Q: How does a binder cover a mostly helical surface where leucines and phenylalanines lie among charged and polar side chains? It has to bury the greasy groups without leaving the polar ones stranded away from water. The target here is a Fis family transcriptional regulator from Burkholderiaceae.

Its sequence is: MALRARDIAQPVKSRLSDAVIIDLSLRNHLSLSALRSEHGCAFHLGIIVRTMFASFYLFDAGFGDGNLSIYIDTDRSLGELAMSRSLASSYSLGPHAFETTARLLELYDSQLRTAPFDELIAAHQRAERNFHASAERRLSIPALVQRSRRR

The starting design is an 81-residue minibinder: MSEKEEEEEVLEEIMEEVDERITEIFPDVTDPERRRIRDFVREVLEVFFEEHSFPALREYEHAVVRYLIQYAIFKLAEARR

The predicted pose of the binder on its target:
């Protein structure tokens, strides 16, 4: 039955098309640029936060050459920005927060190019479920990082 | 043509397409609202070009326009709230 094992063709896991990858990447980098400008708002922050979680789930599944500190640093920077929203009318990232977030987006861009399609879908679905979860069920980046370190 | 002149040309094309599309979606958009949309779209793209070299932006213009329309819709709804 050696030919049958060989005859059971396993499709090479597909990758996202270049067009979809570029659309997602542009969306993220344009949102980051907006957060640096005078016109940053919750629309942009929401895009970046969702990307951060999707990137983390891909990293936790073994995709991308990242480390836990990139998520810790980005979460801290975005959290500080979100806290200022309660007292201010606009969002603006400082240079350090911008650089840190840009490094995360570069990691995510790499993950889009290397991870299989089904892993990308799963990671994004998890990010969306977490984003829409009740406060008591929503996982924070610190909680996710702590779980990852135990492995 | 220099990279900067090419970027400005692409910028103007994107801004005009967003303006046309927003006017189609919201026939009641006012001139002040239209000017505000143009202003923040231009600022976002200018910041983007300061931090990124994107020589292929013409090839992906449709994706950028699609994003900017969603952004403009959000900003318009926020301003009218």
């Amino acid at each position: 039955m050696a030919l049958r094992a060989r005859d059971i063709a396993q499709p090479v896991k597909s990758r996202l098309s270049d067009a979809v990858i570029i659309d997602l990447s542009l969306r993220n980098h344009l949102s980051l640029s907006a957060l640096r400008s005078e016109h940053g708002c919750a629309f942009h922050l929401g895009i970046i936060v969702r990307t951060m979680f999707a990137s983390f789930y891909l990293f936790d599944a073994g995709f991308g050459d990242g480390n836990l500190s990139i998520y810790i640093d980005t979460d801290r920077s975005l959290g500080e920005l979100a806290m200022s929203r309660s007292l201010a009318s606009s969002y603006s990232l400082g240079p350090h927060a911008f650089e840190t977030t840009a490094r995360l987006l570069e990691l995510y861009d790499s993950q889009l190019r290397t991870a299989p399609f089904d892993e990308l879908i799963a990671a994004h679905q998890r990010a969306e479920r977490n984003f829409h979860a009740s406060a008591e069920r929503r996982l924070s980046i610190p909680a996710l990082v702590q779980r990852s370190r135990r492995r | 043509m220099s990279e900067k002149e090419e970027e400005e040309e692409v910028l103007e094309e994107i801004m005009e397409e967003v303006d046309e599309r927003i006017t189609e979606i919201f026939p009641d958009v006012t001139d002040p609202e239209r000017r505000r949309i143009r202003d923040f779209v231009r600022e976002v793209l200018e910041v983007f070009f300061e931090e990124h070299s994107f020589p292929a932006l013409r090839e992906y213009e449709h994706a950028v326009v699609r994003y900017l329309i969603q952004y403009a819709i959000f900003k318009l709804a926020e301003a009218r709230r």

A: The binder meets that surface mainly with its second and fourth helices. All the structures here are computed, and the binding effects are predicted from them rather than measured.

Q: The binder's Glu43, in helix 2, touches the target's Ser37 and hydrogen-bonds to His39 and the backbone of Glu38, close to that residue's negative charge. Would E43N be a step backward?

A: No, the prediction is more like standing still. Asn43 keeps only the contact with His39. Relief from charge repulsion may offset the lost hydrogen bonds. The edit is not kept.

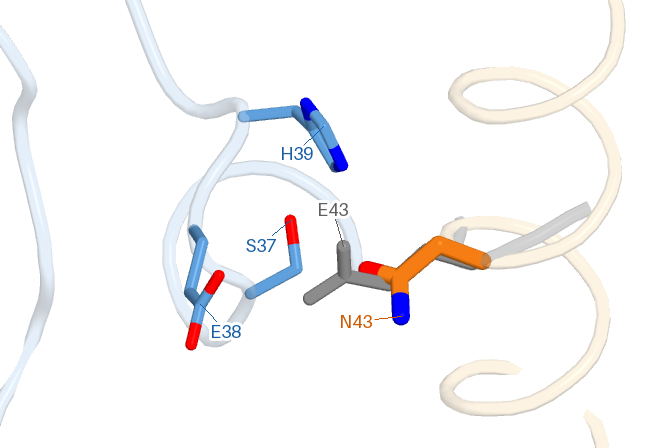
E43N beside target Ser37, Glu38 and His39, with the old side chain gray, the new one orange and target residues blue. Each close-up shows one of several predicted models, with close polar atoms joined by dashes; a bond that most other predictions lack is treated as absent in the text.

Q: Tyr67, in binder helix 4, lies against the target's Arg27, Leu30 and Phe43 and hydrogen-bonds to Ser31. What verdict would you give Y67F?

A: Neutral; predicted binding is flat. Phe67 gives up the Ser31 bonds but reaches target Ile47, while binder Tyr71 loses touch with Phe43. New nonpolar contact may balance the losses. The starting design stays.

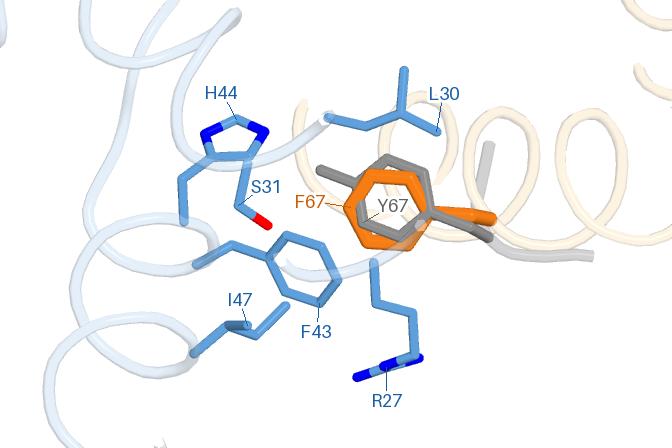
Y67F among target Arg27, Leu30, Ser31, Phe43 and Ile47.

Q: Phe54, in binder helix 3, has no consistent contact with the target. Is the F54N variant a stronger binder?

A: No, it is predicted to be weaker, and is dropped. It cannot be placed reliably on the target, so its contacts are unknown. Phe54 may support the binder's own fold in a way a small polar residue cannot.

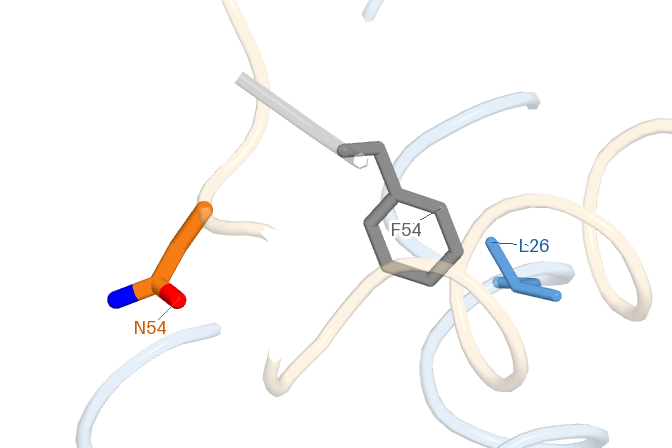
F54N laid onto the earlier design's pose, near target Leu26.

Q: Ala63, in binder helix 4, touches target Asp23. What does A63L do to affinity?

A: It raises predicted affinity, making this the best design so far. Leu63 reaches target Leu26, and burying one leucine against another is the likely benefit. Nearby contacts shift too: binder Val44 meets target Ser33, binder Val47 meets target Phe98, and binder Tyr67 trades a hydrogen bond to target Ser31 for one to the Asp23 backbone.

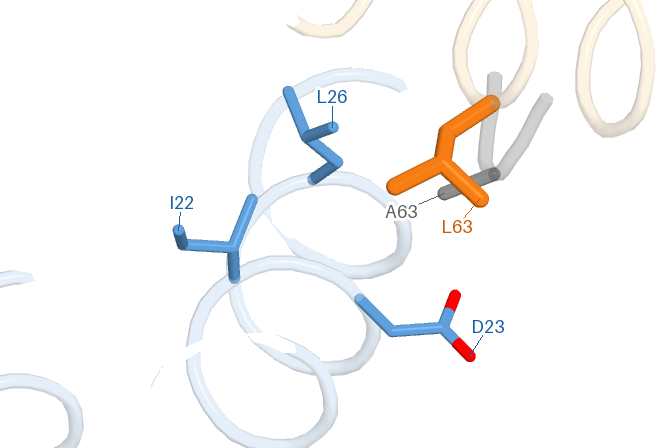
A63L with target Ile22, Asp23 and Leu26.

Q: The binder's Glu51, in helix 2, began with a salt bridge to target Arg36, but now only rests against target Phe98. Would E51Q set the binder back?

A: No, it is a predicted step forward, and is kept. Gln51 touches the same ring, so the contacts don't explain the gain. A neutral amide may be easier to bury there than an unpaired charge.

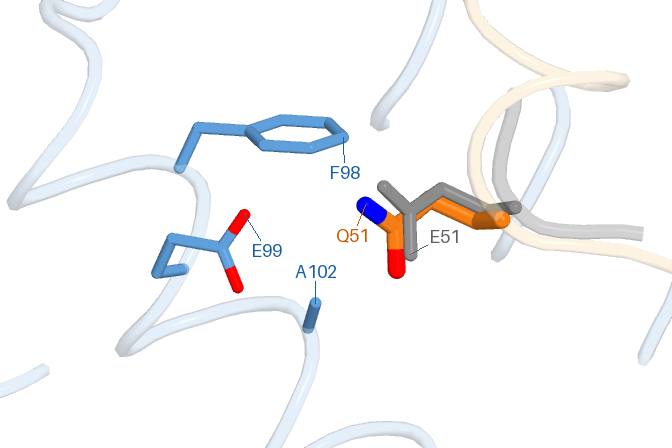
E51Q with target Phe98, Glu99 and Ala102.

Q: Arg66, in binder helix 4, forms a salt bridge with target Asp23. How would you judge R66V?

A: Unfavourable; computed binding goes down, and the edit is discarded. Val66 makes no lasting target contact, binder Tyr67 leaves Asp23, and binder Tyr71 loses its hydrogen bond to the target's Arg27 backbone. Those losses may matter, as may valine's branched shape, which suits helices poorly.

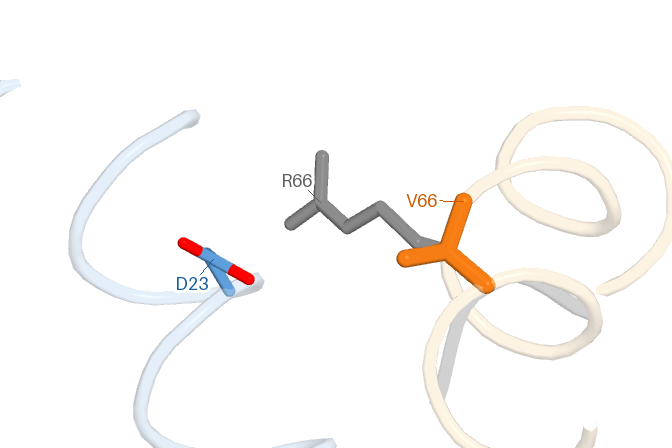
R66V opposite target Asp23.

Q: The binder's Tyr71, also in helix 4, touches the target's Leu30, Phe43 and His44 and hydrogen-bonds to Ser31 and the Arg27 backbone. Does Y71E make a stronger binder?

A: No, a weaker one by prediction, so tyrosine stays. Glu71 still touches Phe43 and His44 and bonds to the latter, but loses the other partners. A charged side chain probably replaces the broad ring poorly.

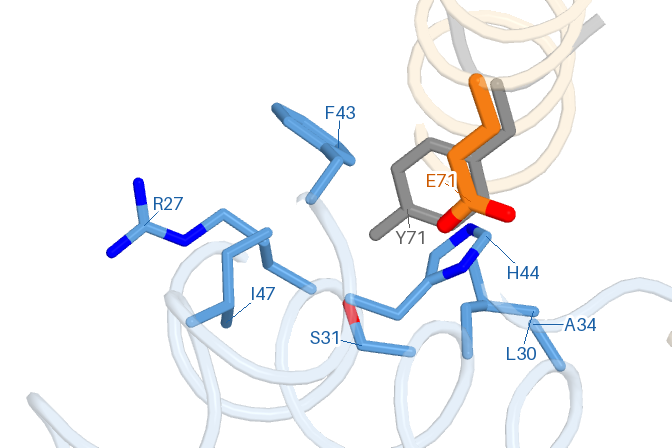
Y71E among target Arg27, Leu30, Ser31, Phe43 and His44.

Q: Back at binder Arg66, still paired with target Asp23, what does R66S do to affinity?

A: Predicted affinity rises, and the edit carries forward. Ser66 has no stable target contact, but binder Tyr67 shifts from Asp23 to hydrogen-bond with target Ser31 and touch Phe43. The salt bridge thus appears dispensable. Serine may permit a rearrangement that valine does not.

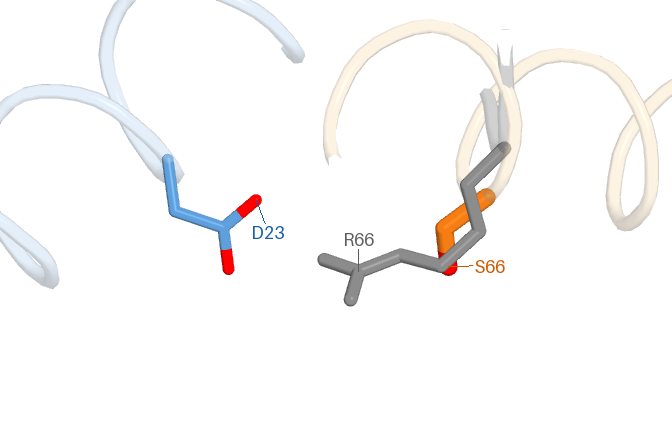
R66S opposite target Asp23.

Q: Tyr60, in a binder loop, leans on target Ile22. Would Y60D be a step backward?

A: Yes, modelled binding worsens greatly, and Tyr60 remains. Asp60 still touches Ile22, but a short, charged group is presumably poor cover for that hydrocarbon side chain.

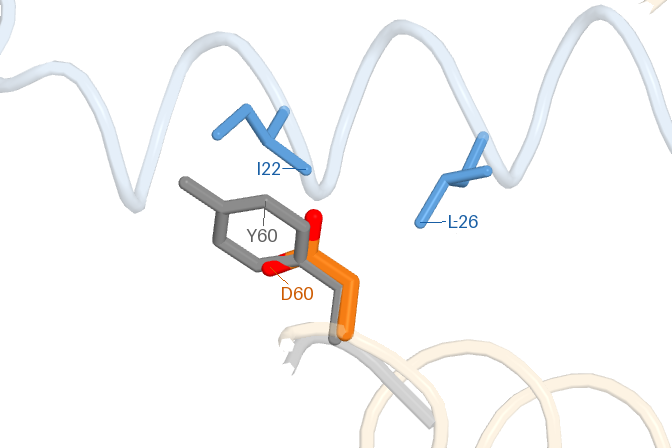
Y60D with target Ile22 and Leu26.

Q: Phe74, in binder helix 4, sits against the target's Cys41 and Phe43. What is your verdict on F74L?

A: Unfavourable; expected binding falls, so it is set aside. Leu74 keeps Phe43 but misses Cys41, and binder Tyr67 swings from target Ser31 and Phe43 back to Asp23. This spot seems to need a ring's reach.

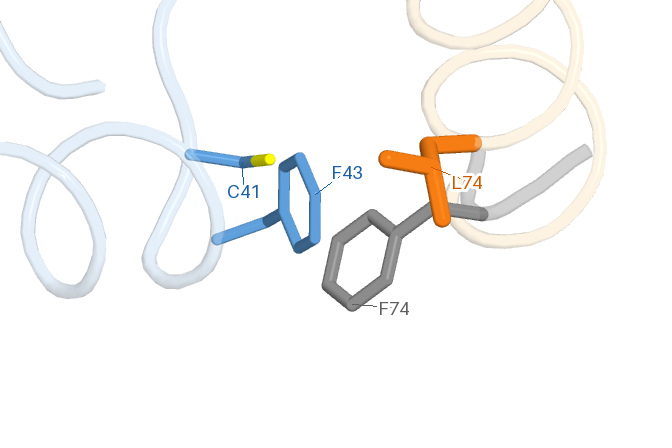
F74L with target Cys41 and Phe43.

Q: Starting again from Phe74 and those same partners, is the F74Y variant a stronger binder?

A: Yes, it is predicted to be stronger and becomes the best design so far. Tyr74 touches both Cys41 and Phe43, consistent with a preference for rings. No new hydrogen bond appears, so the contacts leave the hydroxyl's benefit unexplained.

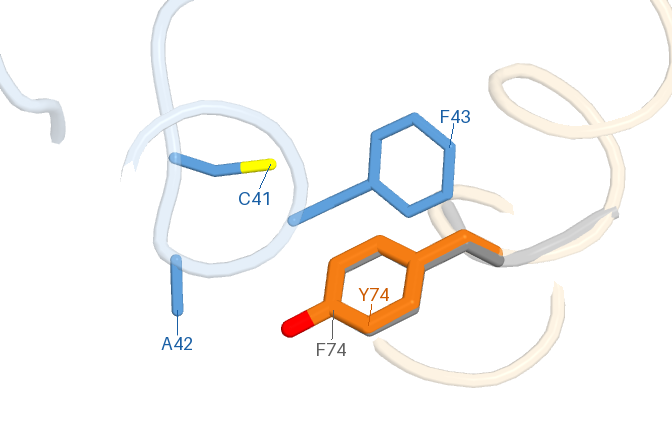
F74Y with target Cys41, Ala42 and Phe43.

Q: Binder Tyr71 now hydrogen-bonds to the target's His39 backbone and lies against its Phe43 and His44. What does Y71Q do to affinity?

A: It lowers computed affinity and is not kept. Gln71 touches Phe43 and His44 and bonds to His44, while binder Lys75 takes up the His39 backbone. Binder Tyr67 loses its bond to the target's Ser31 backbone. Since neutral glutamine also falls short, the missing ring is a likelier cause than charge alone.

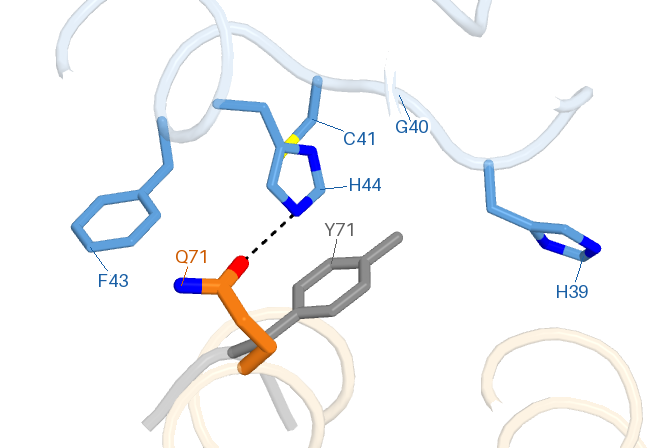
Y71Q with target His39, Phe43 and His44.

Q: The binder's Gln51 rests against target Phe98. Would Q51W lose ground?

A: Yes, predicted binding worsens sharply, so glutamine stays. Trp51 still touches Phe98, as binder Val47 now does, but binder Tyr67 leaves target Ser31 and Phe43 for Asp23. The bulky ring may disturb how the whole binder sits.

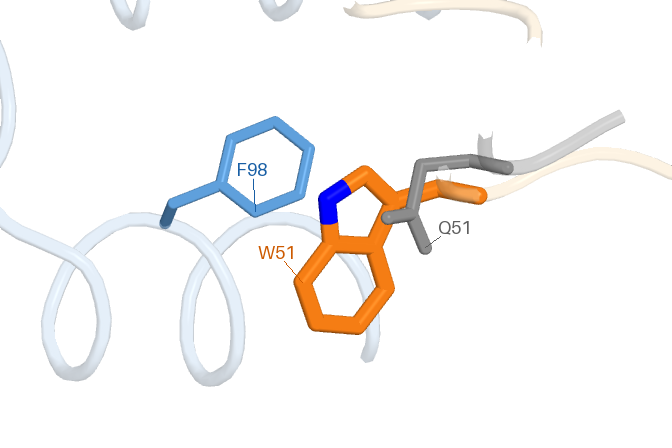
Q51W beside target Phe98.

Q: What verdict would you give Q51K, replacing that same glutamine beside target Phe98?

A: Very unfavourable; predicted binding drops steeply, and the edit is rejected. Lys51 keeps the Phe98 contact and even forms a salt bridge with target Glu99. Partly burying a charge may cost more than the pairing returns, which would also fit glutamine's advantage over glutamate.

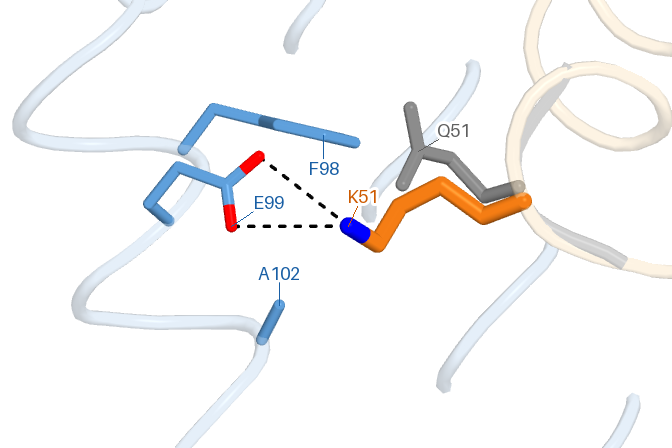
Q51K with target Phe98, Glu99 and Ala102.

Q: In the best design so far, binder Tyr67 touches the target's Arg27, Leu30 and Phe43 and hydrogen-bonds to Ser31. Is Y67F a stronger binder in this setting?

A: No, here it is predicted to be weaker, and Tyr67 is retained. Phe67 again exchanges the Ser31 bonds for contact with target Ile47, but now binder Glu43 also loses target Ser37 and the Glu38 backbone. The same edit was neutral earlier, so the hydroxyl's value seems to depend on its surroundings.

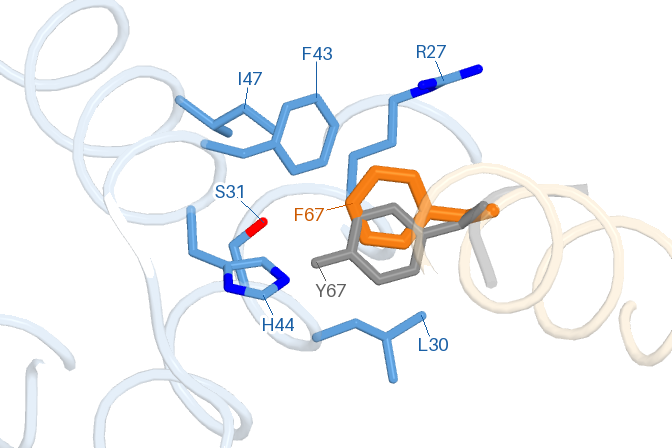
Y67F among target Arg27, Leu30, Ser31, Phe43 and Ile47.

Q: Leu45, in binder helix 2, only grazes target Leu30. How does L45I affect affinity?

A: It lowers modelled affinity, so leucine stays. Ile45 grazes Leu30 too, and the contacts offer no clear explanation. Branching nearer the backbone may upset the binder's internal packing.

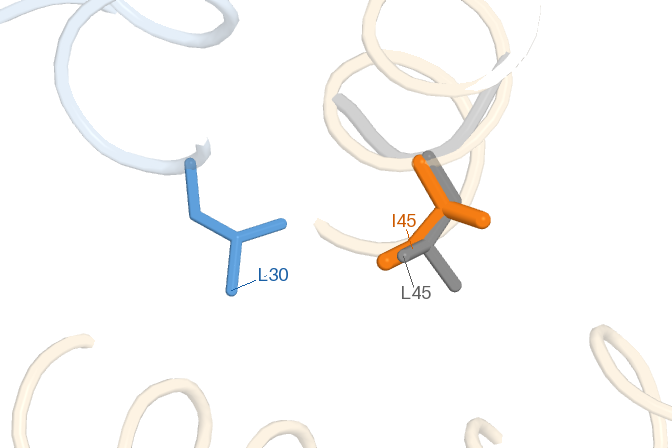
L45I near target Leu30.

Q: Phe40, in binder helix 2, touches target His39, and Gln70, in binder helix 4, hydrogen-bonds to target Arg27. Would F40S/Q70D be a step backward?

A: No, a predicted step forward, and both edits are kept. Ser40 touches His39 and hydrogen-bonds to it, while Asp70 forms a salt bridge with Arg27 and meets target Phe43. Either polar pairing could help, but because the edits come together, neither can be given the credit.

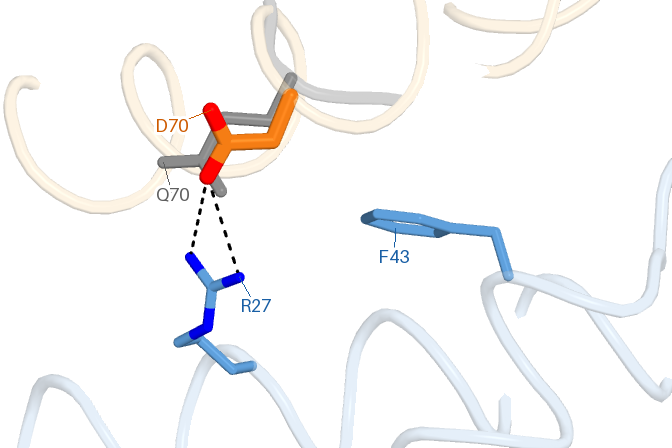
Q70D with target Arg27 and Phe43.

Q: Lys75, in binder helix 4, has no persistent target contact in this design. What is the verdict on K75Q?

A: Favourable; predicted binding goes up, and the edit is adopted. Gln75 has no regular partner on the target either, and binder Ser40 loses its hydrogen bond to target His39, so the contacts don't account for the gain. Removing a positive charge may act indirectly.

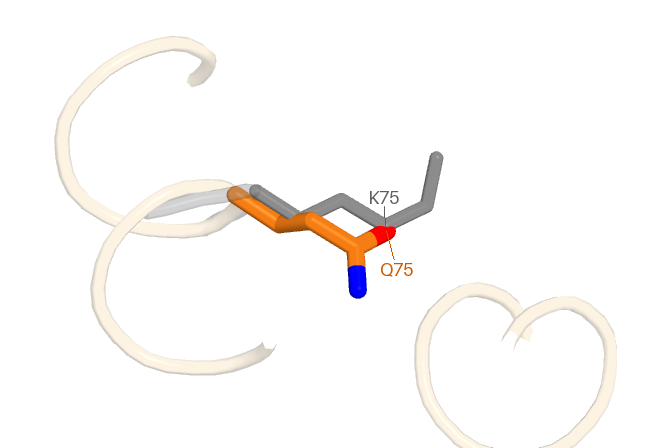
K75Q, with no target residue close enough to be drawn.

Q: Which design comes out best overall?

A: The one carrying F40S/E51Q/A63L/R66S/Q70D/F74Y/K75Q. It is predicted to bind far better than the starting design, and its interface is modelled with confidence.

Its sequence is: MSEKEEEEEVLEEIMEEVDERITEIFPDVTDPERRRIRDSVREVLEVFFEQHSFPALREYEHLVVSYLIDYAIYQLAEARR

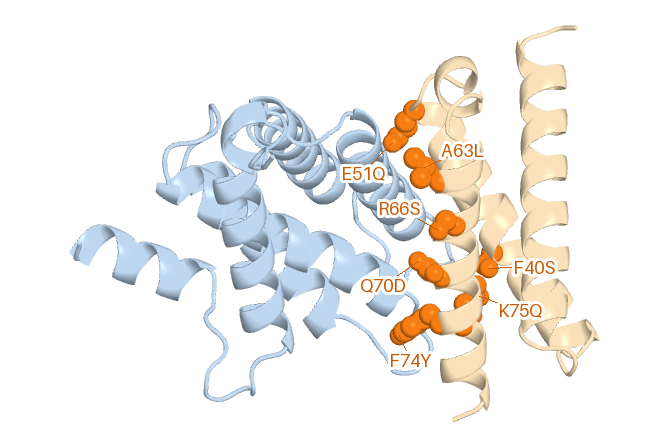
The final complex, with the target pale blue, the binder pale orange and side chains that differ from the start as orange spheres.

Q: So what does this target want from a binder?

A: The predictions favor nonpolar cover for the target's Ile22, Leu26 and Leu30, supplied by the binder's Phe48, Leu57, Tyr60, Leu63 and Val64. They also favor a row of tyrosines on binder helix 4 around target Phe43: Tyr67 bonding to target Ser31, Tyr71 bonding to the target's His39 backbone, and Tyr74 reaching target Cys41. Along binder helix 2, Val44 and Val47 cover the target around Ser33 and Ala34, and position 51 does best with neutral, moderately sized glutamine against target Phe98.

Toward the edges, they favor serine at binder position 66, glutamine at 75, and Ser40 and Asp70 as a pair, facing the target's His39 and Arg27. They argue against removing the binder's rings at 54, 60, 71 or 74, or the hydroxyl at 67 in the refined interface. They also disfavor isoleucine at 45, valine at 66, and charge or great bulk at 51, even when that charge finds a salt bridge.